Interviewer: An aspartate sits beside a leucine-rich helical patch on our target, a DUF6922 domain-containing protein from unclassified Candidatus Rokubacteria.

The target sequence is: MTPACYHALSVSLPATLHPLFWDCQPEDLDPEAHAPFILERVLEYGTLAGARWALGTYGPDRVAVFLRTRGTRTLSRKTLAFWTLLLGLEDEACFEKSSLDHSRRFWNY

The starting antibody Fv is: VH: QVQLVESGAEVKKPGSSVKVSCKASGGTISYYRISWVRQAPGRGLEWMGRFFIFLGFSNYAQNFPGRVTITADKSTSTVYMELRSLTSDDTAVYYCARDKRRNALKVWGQGTMVTVSS VL: AIRMTQSPSTLSASVGDRVTITCRASQTISSYLAWYQQKPGKAPKLLIYDTSNLESGVPSRFSGSGSGTEFTLTISSLQPDDFATYYCQQSTGTSYITFGQGTRLEIK

Here is the predicted structure of the unmutated complex.
Amino acid sequence: MTPACYHALSVSLPATLHPLFWDCQPEDLDPEAHAPFILERVLEYGTLAGARWALGTYGPDRVAVFLRTRGTRTLSRKTLAFWTLLLGLEDEACFEKSSLDHSRRFWNY
Amino acid sequence: QVQLVESGAEVKKPGSSVKVSCKASGGTISYYRISWVRQAPGRGLEWMGRFFIFLGFSNYAQNFPGRVTITADKSTSTVYMELRSLTSDDTAVYYCARDKRRNALKVWGQGTMVTVSS
Amino acid sequence: AIRMTQSPSTLSASVGDRVTITCRASQTISSYLAWYQQKPGKAPKLLIYDTSNLESGVPSRFSGSGSGTEFTLTISSLQPDDFATYYCQQSTGTSYITFGQGTRLEIK
């Protein structure tokens, strides 16, 4: 049995975001355990209010890590360009067109 | 080329607040990130916070708990920094700066001297 | 919060000297480290970003290096215009910025 730990991230997923999770029970989502999945949905399909929730919950640093990793594979190019510009990441090599094309080669164009 | 022009020098009493403006010229600022940095006379640079203009989101340095508010007016391309509950330790030049290139501060305002008389 | 400590606090040097200023972080930080030059009465001027990238218009005698907790600014051949105060700045991630306390470079 794992000892009880105090986590900085103790919020639940707001009900206003539940429609973004059409393929699961949103009540079962844990913002800490399911962070990459929640970020993918909120940043791609969410409103600006949802994006502010994500930034407040995870902080800009965790969102940036997501963008550099899973985000390069799973977000649309328009969404990725938008978020990298807003967070000051647009000059990073992993977001260049050639790097993005290489990152996605196994999953189509 | 975007320039940042700050409001004029201010003299304040302890316990009051100051609100410094930073007006951007030469382009659309909606996607800018603006930092505020202060420098006490003869001292080093101290980052106060950052405002993500489009998102309306702010990060504040931990050493100003509850005392700093950064806001913007997109229609006038102006960012504001308000520092509350002033003491003489807050006497400093206050700079605005645009974050760019891996959060480096490339474009700086000319600085606003705020003097707090104890 | 991450503390950045510069050494030396004051450095006396002559024109033509090679000088090195060190910035140490209280914990491992990313490559998002910048160097600034500041002259009296002026706003800081960006010299180097992302540890080693020279900002446009900055002379090539300036260079930066480092990783982890230790970063350096080097001026390969000091010029009269280079006497100023120098600051490092970290921004691990995108959230928070910390400056070093500064190094004053004086003419000997």

How should we read the mutants?

Designer: Every structure and outcome here is computed, and none is measured. HC and LC mark the binder's heavy and light chains, each numbered sequentially. Each mutant is compared with the template, the best design so far.

Interviewer: LC Gly93 only grazes target Asp61. Could LC p.Gly93Ser boost binding?

Designer: Yes, predicted binding improves, and this becomes the template. Serine hydrogen-bonds to target Asp61, probably helping because its small hydroxyl group gives the carboxylate another partner.

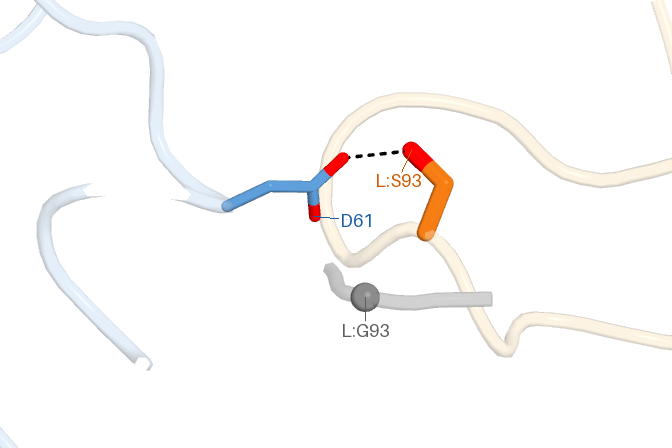
LC p.Gly93Ser beside target Asp61, with the old residue gray, the new one orange and the target blue. Throughout, dashed lines are the polar contacts of just the one model drawn; some don't hold up in repeat predictions, and the text doesn't count them.

Interviewer: HC Tyr31 rests against target Phe82, Leu85 and Leu86. Is the HC p.Tyr31Asn mutant predicted to bind more strongly?

Designer: No, it is predicted to bind more weakly, so the template stands. Asparagine finds no lasting contact, and uncovering that hydrophobic patch is the likely cost.

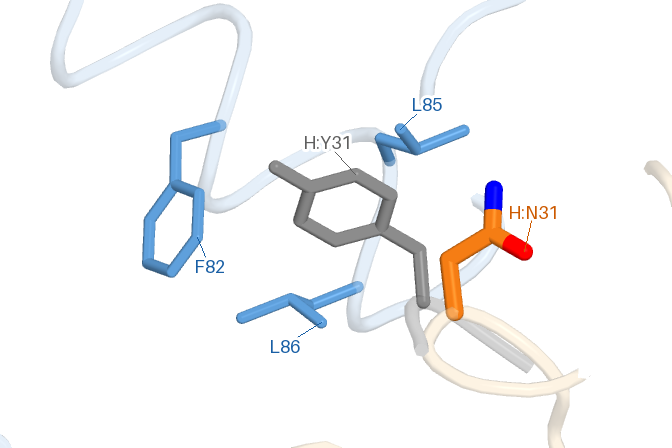
HC p.Tyr31Asn with target Phe82, Leu85 and Leu86.

Interviewer: HC Arg102 hydrogen-bonds to the backbones of target Gly88 and Asp91 and leans on Glu92. How would you classify HC p.Arg102Lys: enhancing, neutral or detrimental?

Designer: Detrimental to predicted affinity, so arginine stays. Lysine merely lies against target Asp91, without those bonds, suggesting that positive charge alone is insufficient.

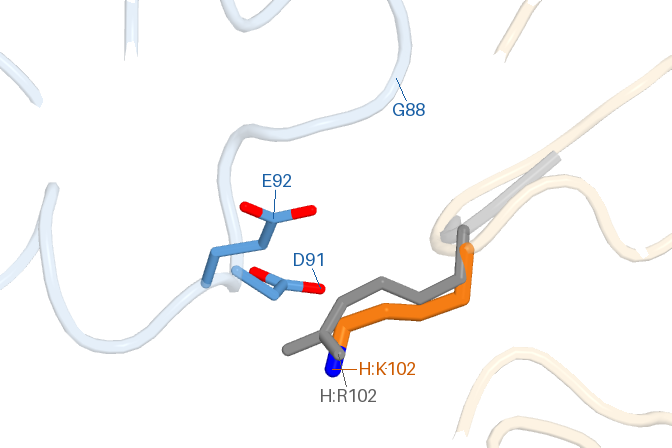
HC p.Arg102Lys with target Gly88, Asp91 and Glu92.

Interviewer: HC Phe52 sits against target Leu87. Is HC p.Phe52Tyr harmful or helpful to the complex?

Designer: Helpful, in the prediction, and it joins the template. The ring still meets target Leu87, while HC Tyr31 loses touch with target Leu86. These contacts don't explain the gain.

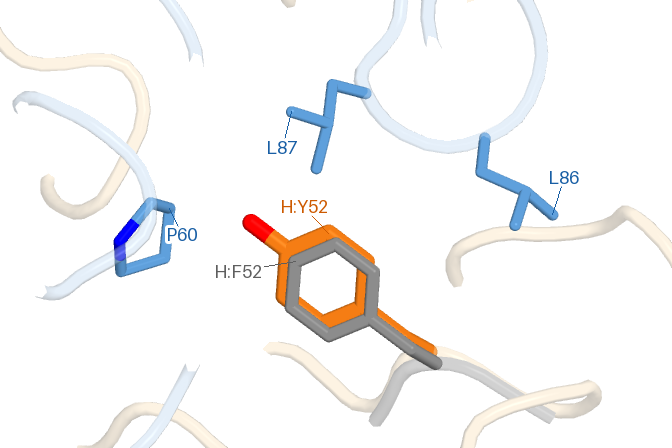
HC p.Phe52Tyr with target Pro60, Leu86 and Leu87.

Interviewer: HC Arg101 lies against target Asp91 and forms a salt bridge with it. Could HC p.Arg101Lys strengthen binding?

Designer: No, binding is expected to stay level, and the template is unchanged. Lysine keeps the salt bridge and touches target Glu90, apparently an even exchange.

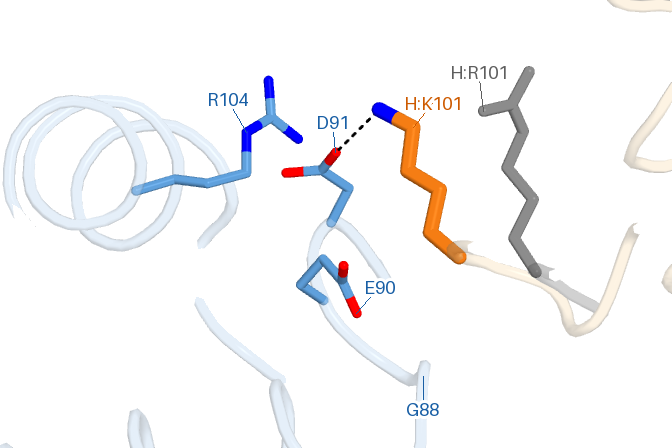
HC p.Arg101Lys near target Glu90 and Asp91.

Interviewer: HC Phe54 nestles against target Leu48, Phe82 and Leu86. Should the HC p.Phe54Val mutant bind more tightly?

Designer: No, predicted binding is comparable, so phenylalanine remains. Valine only brushes those residues. HC Tyr52 picks up target Leu86, and HC Leu55 trades target Trp83 for Leu48, so the neighbors may compensate.

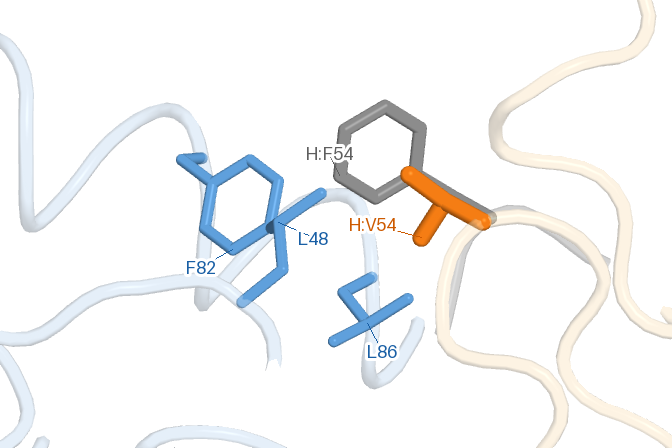
HC p.Phe54Val with target Leu48, Phe82 and Leu86.

Interviewer: HC Arg33 hydrogen-bonds to the backbone of target Leu85 and Leu86. Is HC p.Arg33Lys enhancing, neutral or detrimental?

Designer: Strongly detrimental to computed affinity, and it is dropped. Lysine bonds only to target Leu86. New contacts, HC Tyr52 with target Leu86 and LC Tyr32 with target Leu89, don't rescue it. Arginine's broad guanidinium group probably spans neighboring carbonyls in a way lysine's amine cannot.

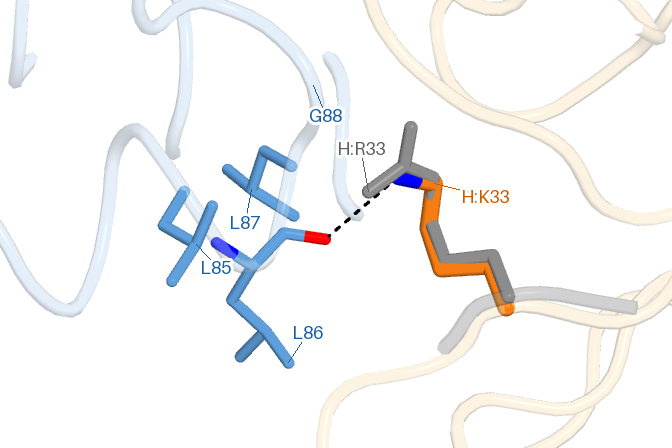
HC p.Arg33Lys with target Leu85 through Gly88.

Interviewer: LC Ser95 hydrogen-bonds through its backbone to target Asp61. Does LC p.Ser95Arg harm or help?

Designer: It is predicted to harm the complex badly, so the template keeps serine. Arginine retains the backbone bond and lies against target Pro60, but forms no salt bridge with Asp61. It may be too long for this spot, though the contacts hardly explain so large a loss.

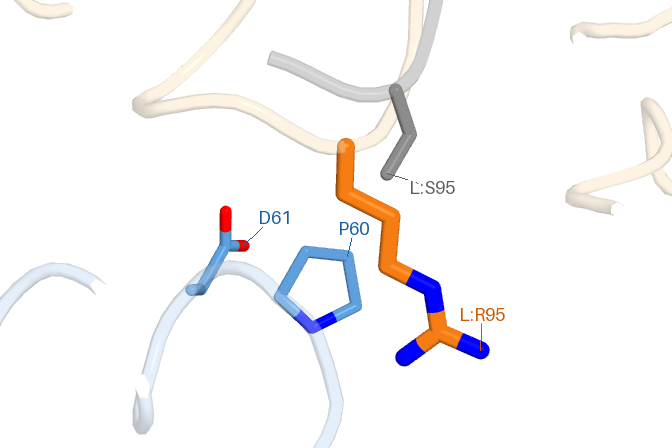
LC p.Ser95Arg with target Pro60 and Asp61.

Interviewer: HC Arg33 holds the target backbone, HC Arg101 pairs with target Asp91, and LC Ser93 bonds to target Asp61. Could HC p.Arg33Phe, HC p.Arg101His and LC p.Ser93Gly together boost binding?

Designer: No, predicted binding falls sharply, and none is kept. The mutant cannot be placed reliably on the target, so its contacts are unknown. Earlier mutants make the loss of HC Arg33 and LC Ser93 plausible causes, but the effects can't be separated.

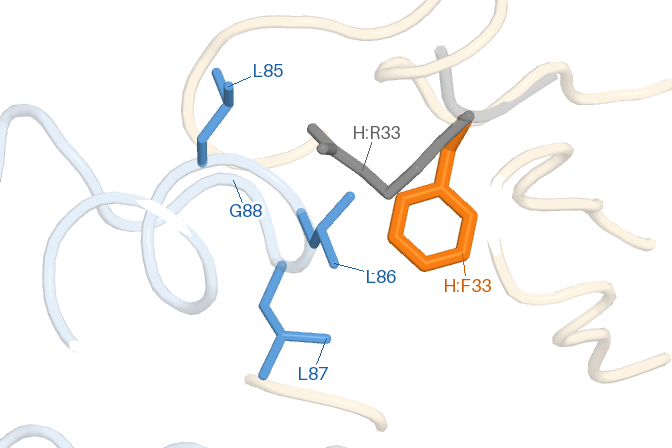
HC p.Arg33Phe, laid onto the template's pose, with target Leu85 through Gly88.

Interviewer: LC Thr94 bonds to target Asp61 through both backbone and side chain. Is the LC p.Thr94Leu mutant predicted to bind more strongly?

Designer: Yes, modelled binding is stronger, making this the template. Leucine keeps the backbone bond and settles against target Pro60, Leu87 and Leu89. HC Asn103 gains a bond to target Leu87's backbone, while LC Ser95 loses its backbone bond to target Asp61. Covering nonpolar surface seems to outweigh the lost bonds.

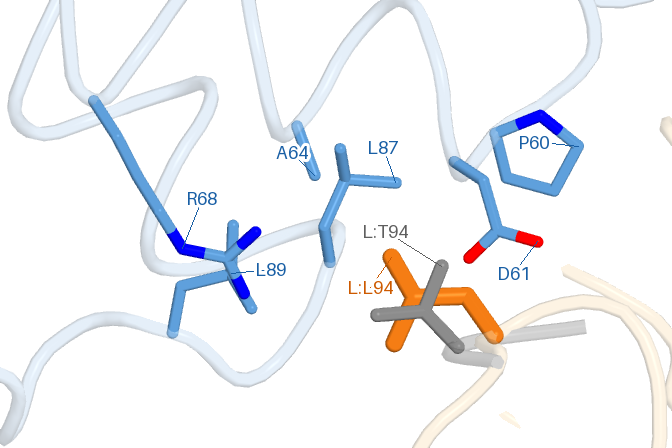
LC p.Thr94Leu among target Pro60, Asp61, Leu87 and Leu89.

Interviewer: HC Arg101 still pairs with target Asp91. How would you classify HC p.Arg101Lys on this template?

Designer: Neutral again for predicted affinity, so it isn't adopted. Lysine touches target Glu90 and preserves the salt bridge, as before.

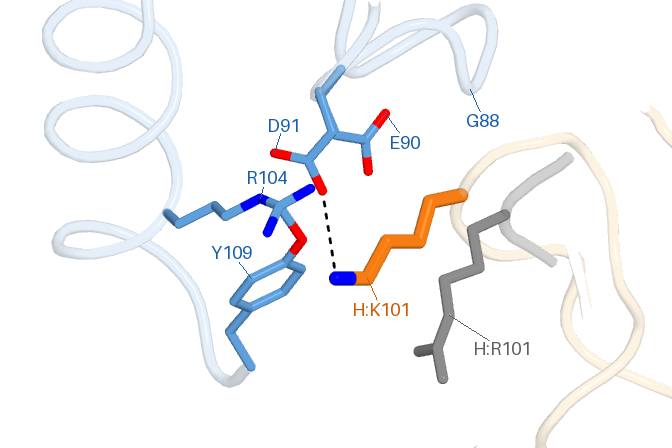
HC p.Arg101Lys near target Gly88, Glu90 and Asp91.

Interviewer: HC p.Arg101Asn removes the charge behind that salt bridge. Harmful or helpful?

Designer: Neither; the prediction is roughly neutral, and arginine stays. Asparagine touches and hydrogen-bonds to target Asp91, while HC Arg102 lets go of target Glu92 and HC Asn103 of target Leu87. The salt bridge itself appears dispensable.

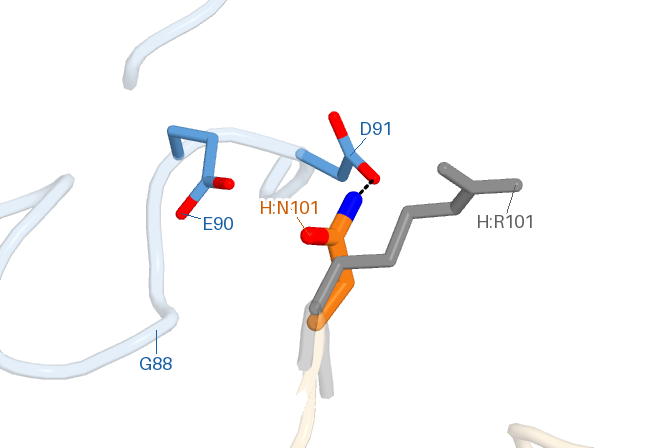
HC p.Arg101Asn with target Gly88, Glu90 and Asp91.

Interviewer: HC Tyr31 now rests on target Phe82, LC Thr92 skims target Asp61, and LC Ser95 hydrogen-bonds to that aspartate. Could HC p.Tyr31Asn, LC p.Thr92Phe and LC p.Ser95Asn jointly boost binding?

Designer: Yes, predicted binding rises, and all three enter the template. HC Asn31 has no stable contact, and LC Phe92 only skims target Asp61. LC Asn95 fits against that aspartate, hydrogen-bonding to its side chain and backbone. HC Tyr52 gains contact with target Leu86 and HC Asn59 with target Pro60, while HC Arg33 and HC Leu55 lose some packing. LC Asn95 is a plausible contributor, but no mutant isolates it. Notice that HC p.Tyr31Asn, unfavorable alone earlier, may simply be carried along.

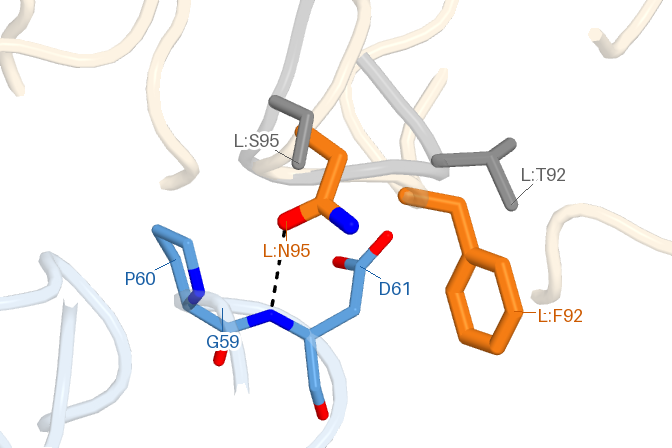
LC p.Ser95Asn and LC p.Thr92Phe with target Gly59, Pro60 and Asp61.

Interviewer: HC Asn59 touches target Pro60, while LC Ser93 and LC Asn95 bond to target Asp61. Should a mutant with HC p.Asn59Phe, LC p.Ser93His and LC p.Asn95Leu bind more strongly?

Designer: No, it is predicted to bind far more weakly, and the template stands. HC Phe59 meets target Leu55 and Pro60, LC Leu95 also meets that proline, and HC Phe57 reaches target Arg52. But LC His93 scarcely reaches target Asp61, and LC Leu95 bonds to it only through its own backbone. Stripping the carboxylate of polar partners probably costs more than the packing returns, although no single mutation can be blamed.

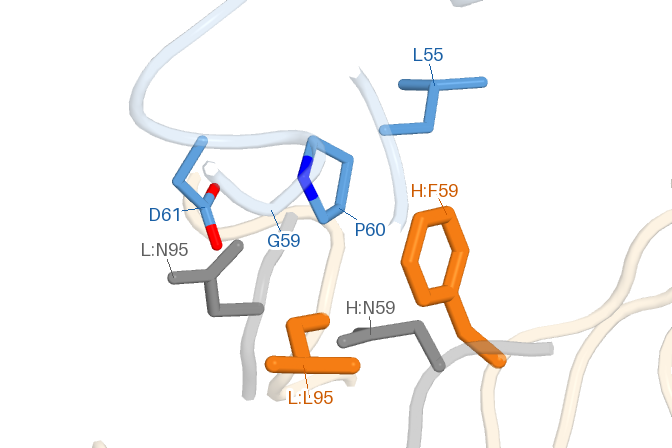
LC p.Asn95Leu and HC p.Asn59Phe with target Leu55, Pro60 and Asp61.

Interviewer: HC Tyr32 has no persistent target contact. Is HC p.Tyr32Ser enhancing, neutral or detrimental?

Designer: Neutral for computed affinity, so tyrosine remains. Serine makes no lasting contact either, which probably explains the tolerance, although HC Leu55 gains packing against target Arg52 and Leu55.

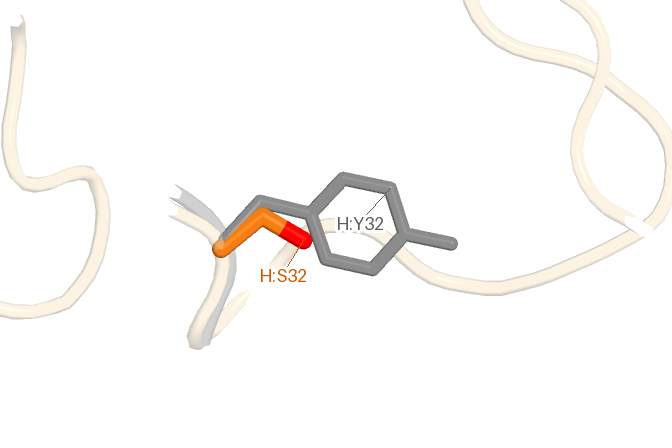
HC p.Tyr32Ser, with no target residue close enough to draw.

Interviewer: HC Phe54 now lies against target Leu48 and Phe82. Is HC p.Phe54Leu harmful or helpful?

Designer: Neither, by prediction, and the template is unchanged. Leucine keeps only the contact with target Phe82. As with valine, a smaller hydrophobic side chain seems sufficient.

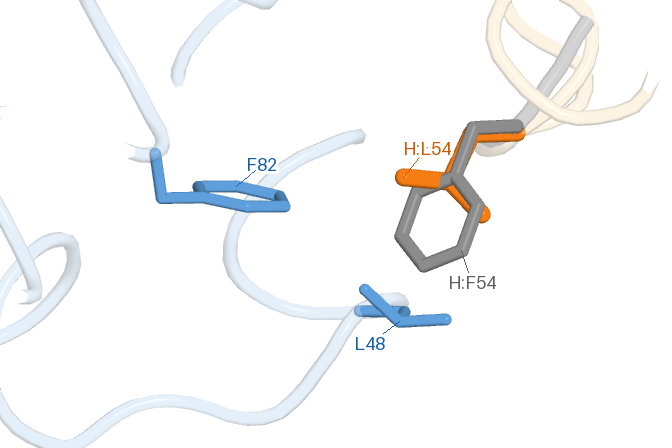
HC p.Phe54Leu with target Leu48 and Phe82.

Interviewer: Which design comes out best overall?

Designer: The one carrying HC p.Tyr31Asn and p.Phe52Tyr with LC p.Thr92Phe, p.Gly93Ser, p.Thr94Leu and p.Ser95Asn. It is predicted to be far better than the start, with a confidently modelled interface.

Its sequence is: VH: QVQLVESGAEVKKPGSSVKVSCKASGGTISNYRISWVRQAPGRGLEWMGRFYIFLGFSNYAQNFPGRVTITADKSTSTVYMELRSLTSDDTAVYYCARDKRRNALKVWGQGTMVTVSS VL: AIRMTQSPSTLSASVGDRVTITCRASQTISSYLAWYQQKPGKAPKLLIYDTSNLESGVPSRFSGSGSGTEFTLTISSLQPDDFATYYCQQSFSLNYITFGQGTRLEIK

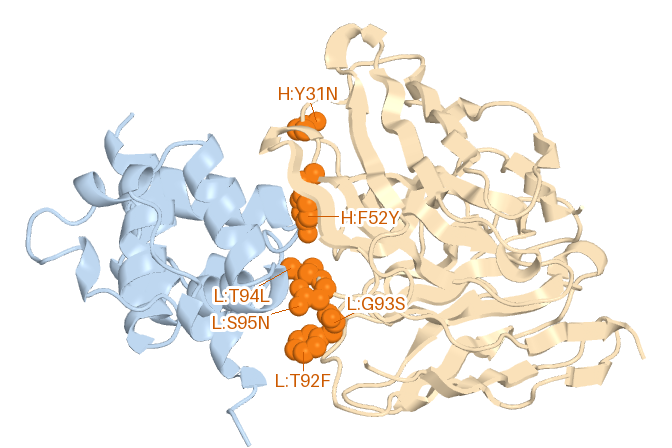
The final complex, with the target pale blue, the binder pale orange and the changed side chains as orange spheres.

Interviewer: So what does this target want from a binder?

Designer: The predictions favor compact hydrogen-bonding side chains around target Asp61: LC Ser93 and, less certainly, LC Asn95. Between them, they favor hydrophobic LC Leu94 against target Pro60 and Leu87.

HC Tyr52, Phe54, Leu55 and Phe57 cover the target's leucine-rich helices, with smaller hydrophobic residues tolerated in place of HC Phe54. HC Tyr32 and Arg101 also tolerate the substitutions tried. By contrast, the predictions favor keeping HC Arg33 above all, and HC Arg102 too, since both hydrogen-bond to the target's backbone.

They argue against swapping either of those two arginines for lysine, placing arginine at LC position 95 just because an aspartate is near, or trading the polar partners of target Asp61 for bulk.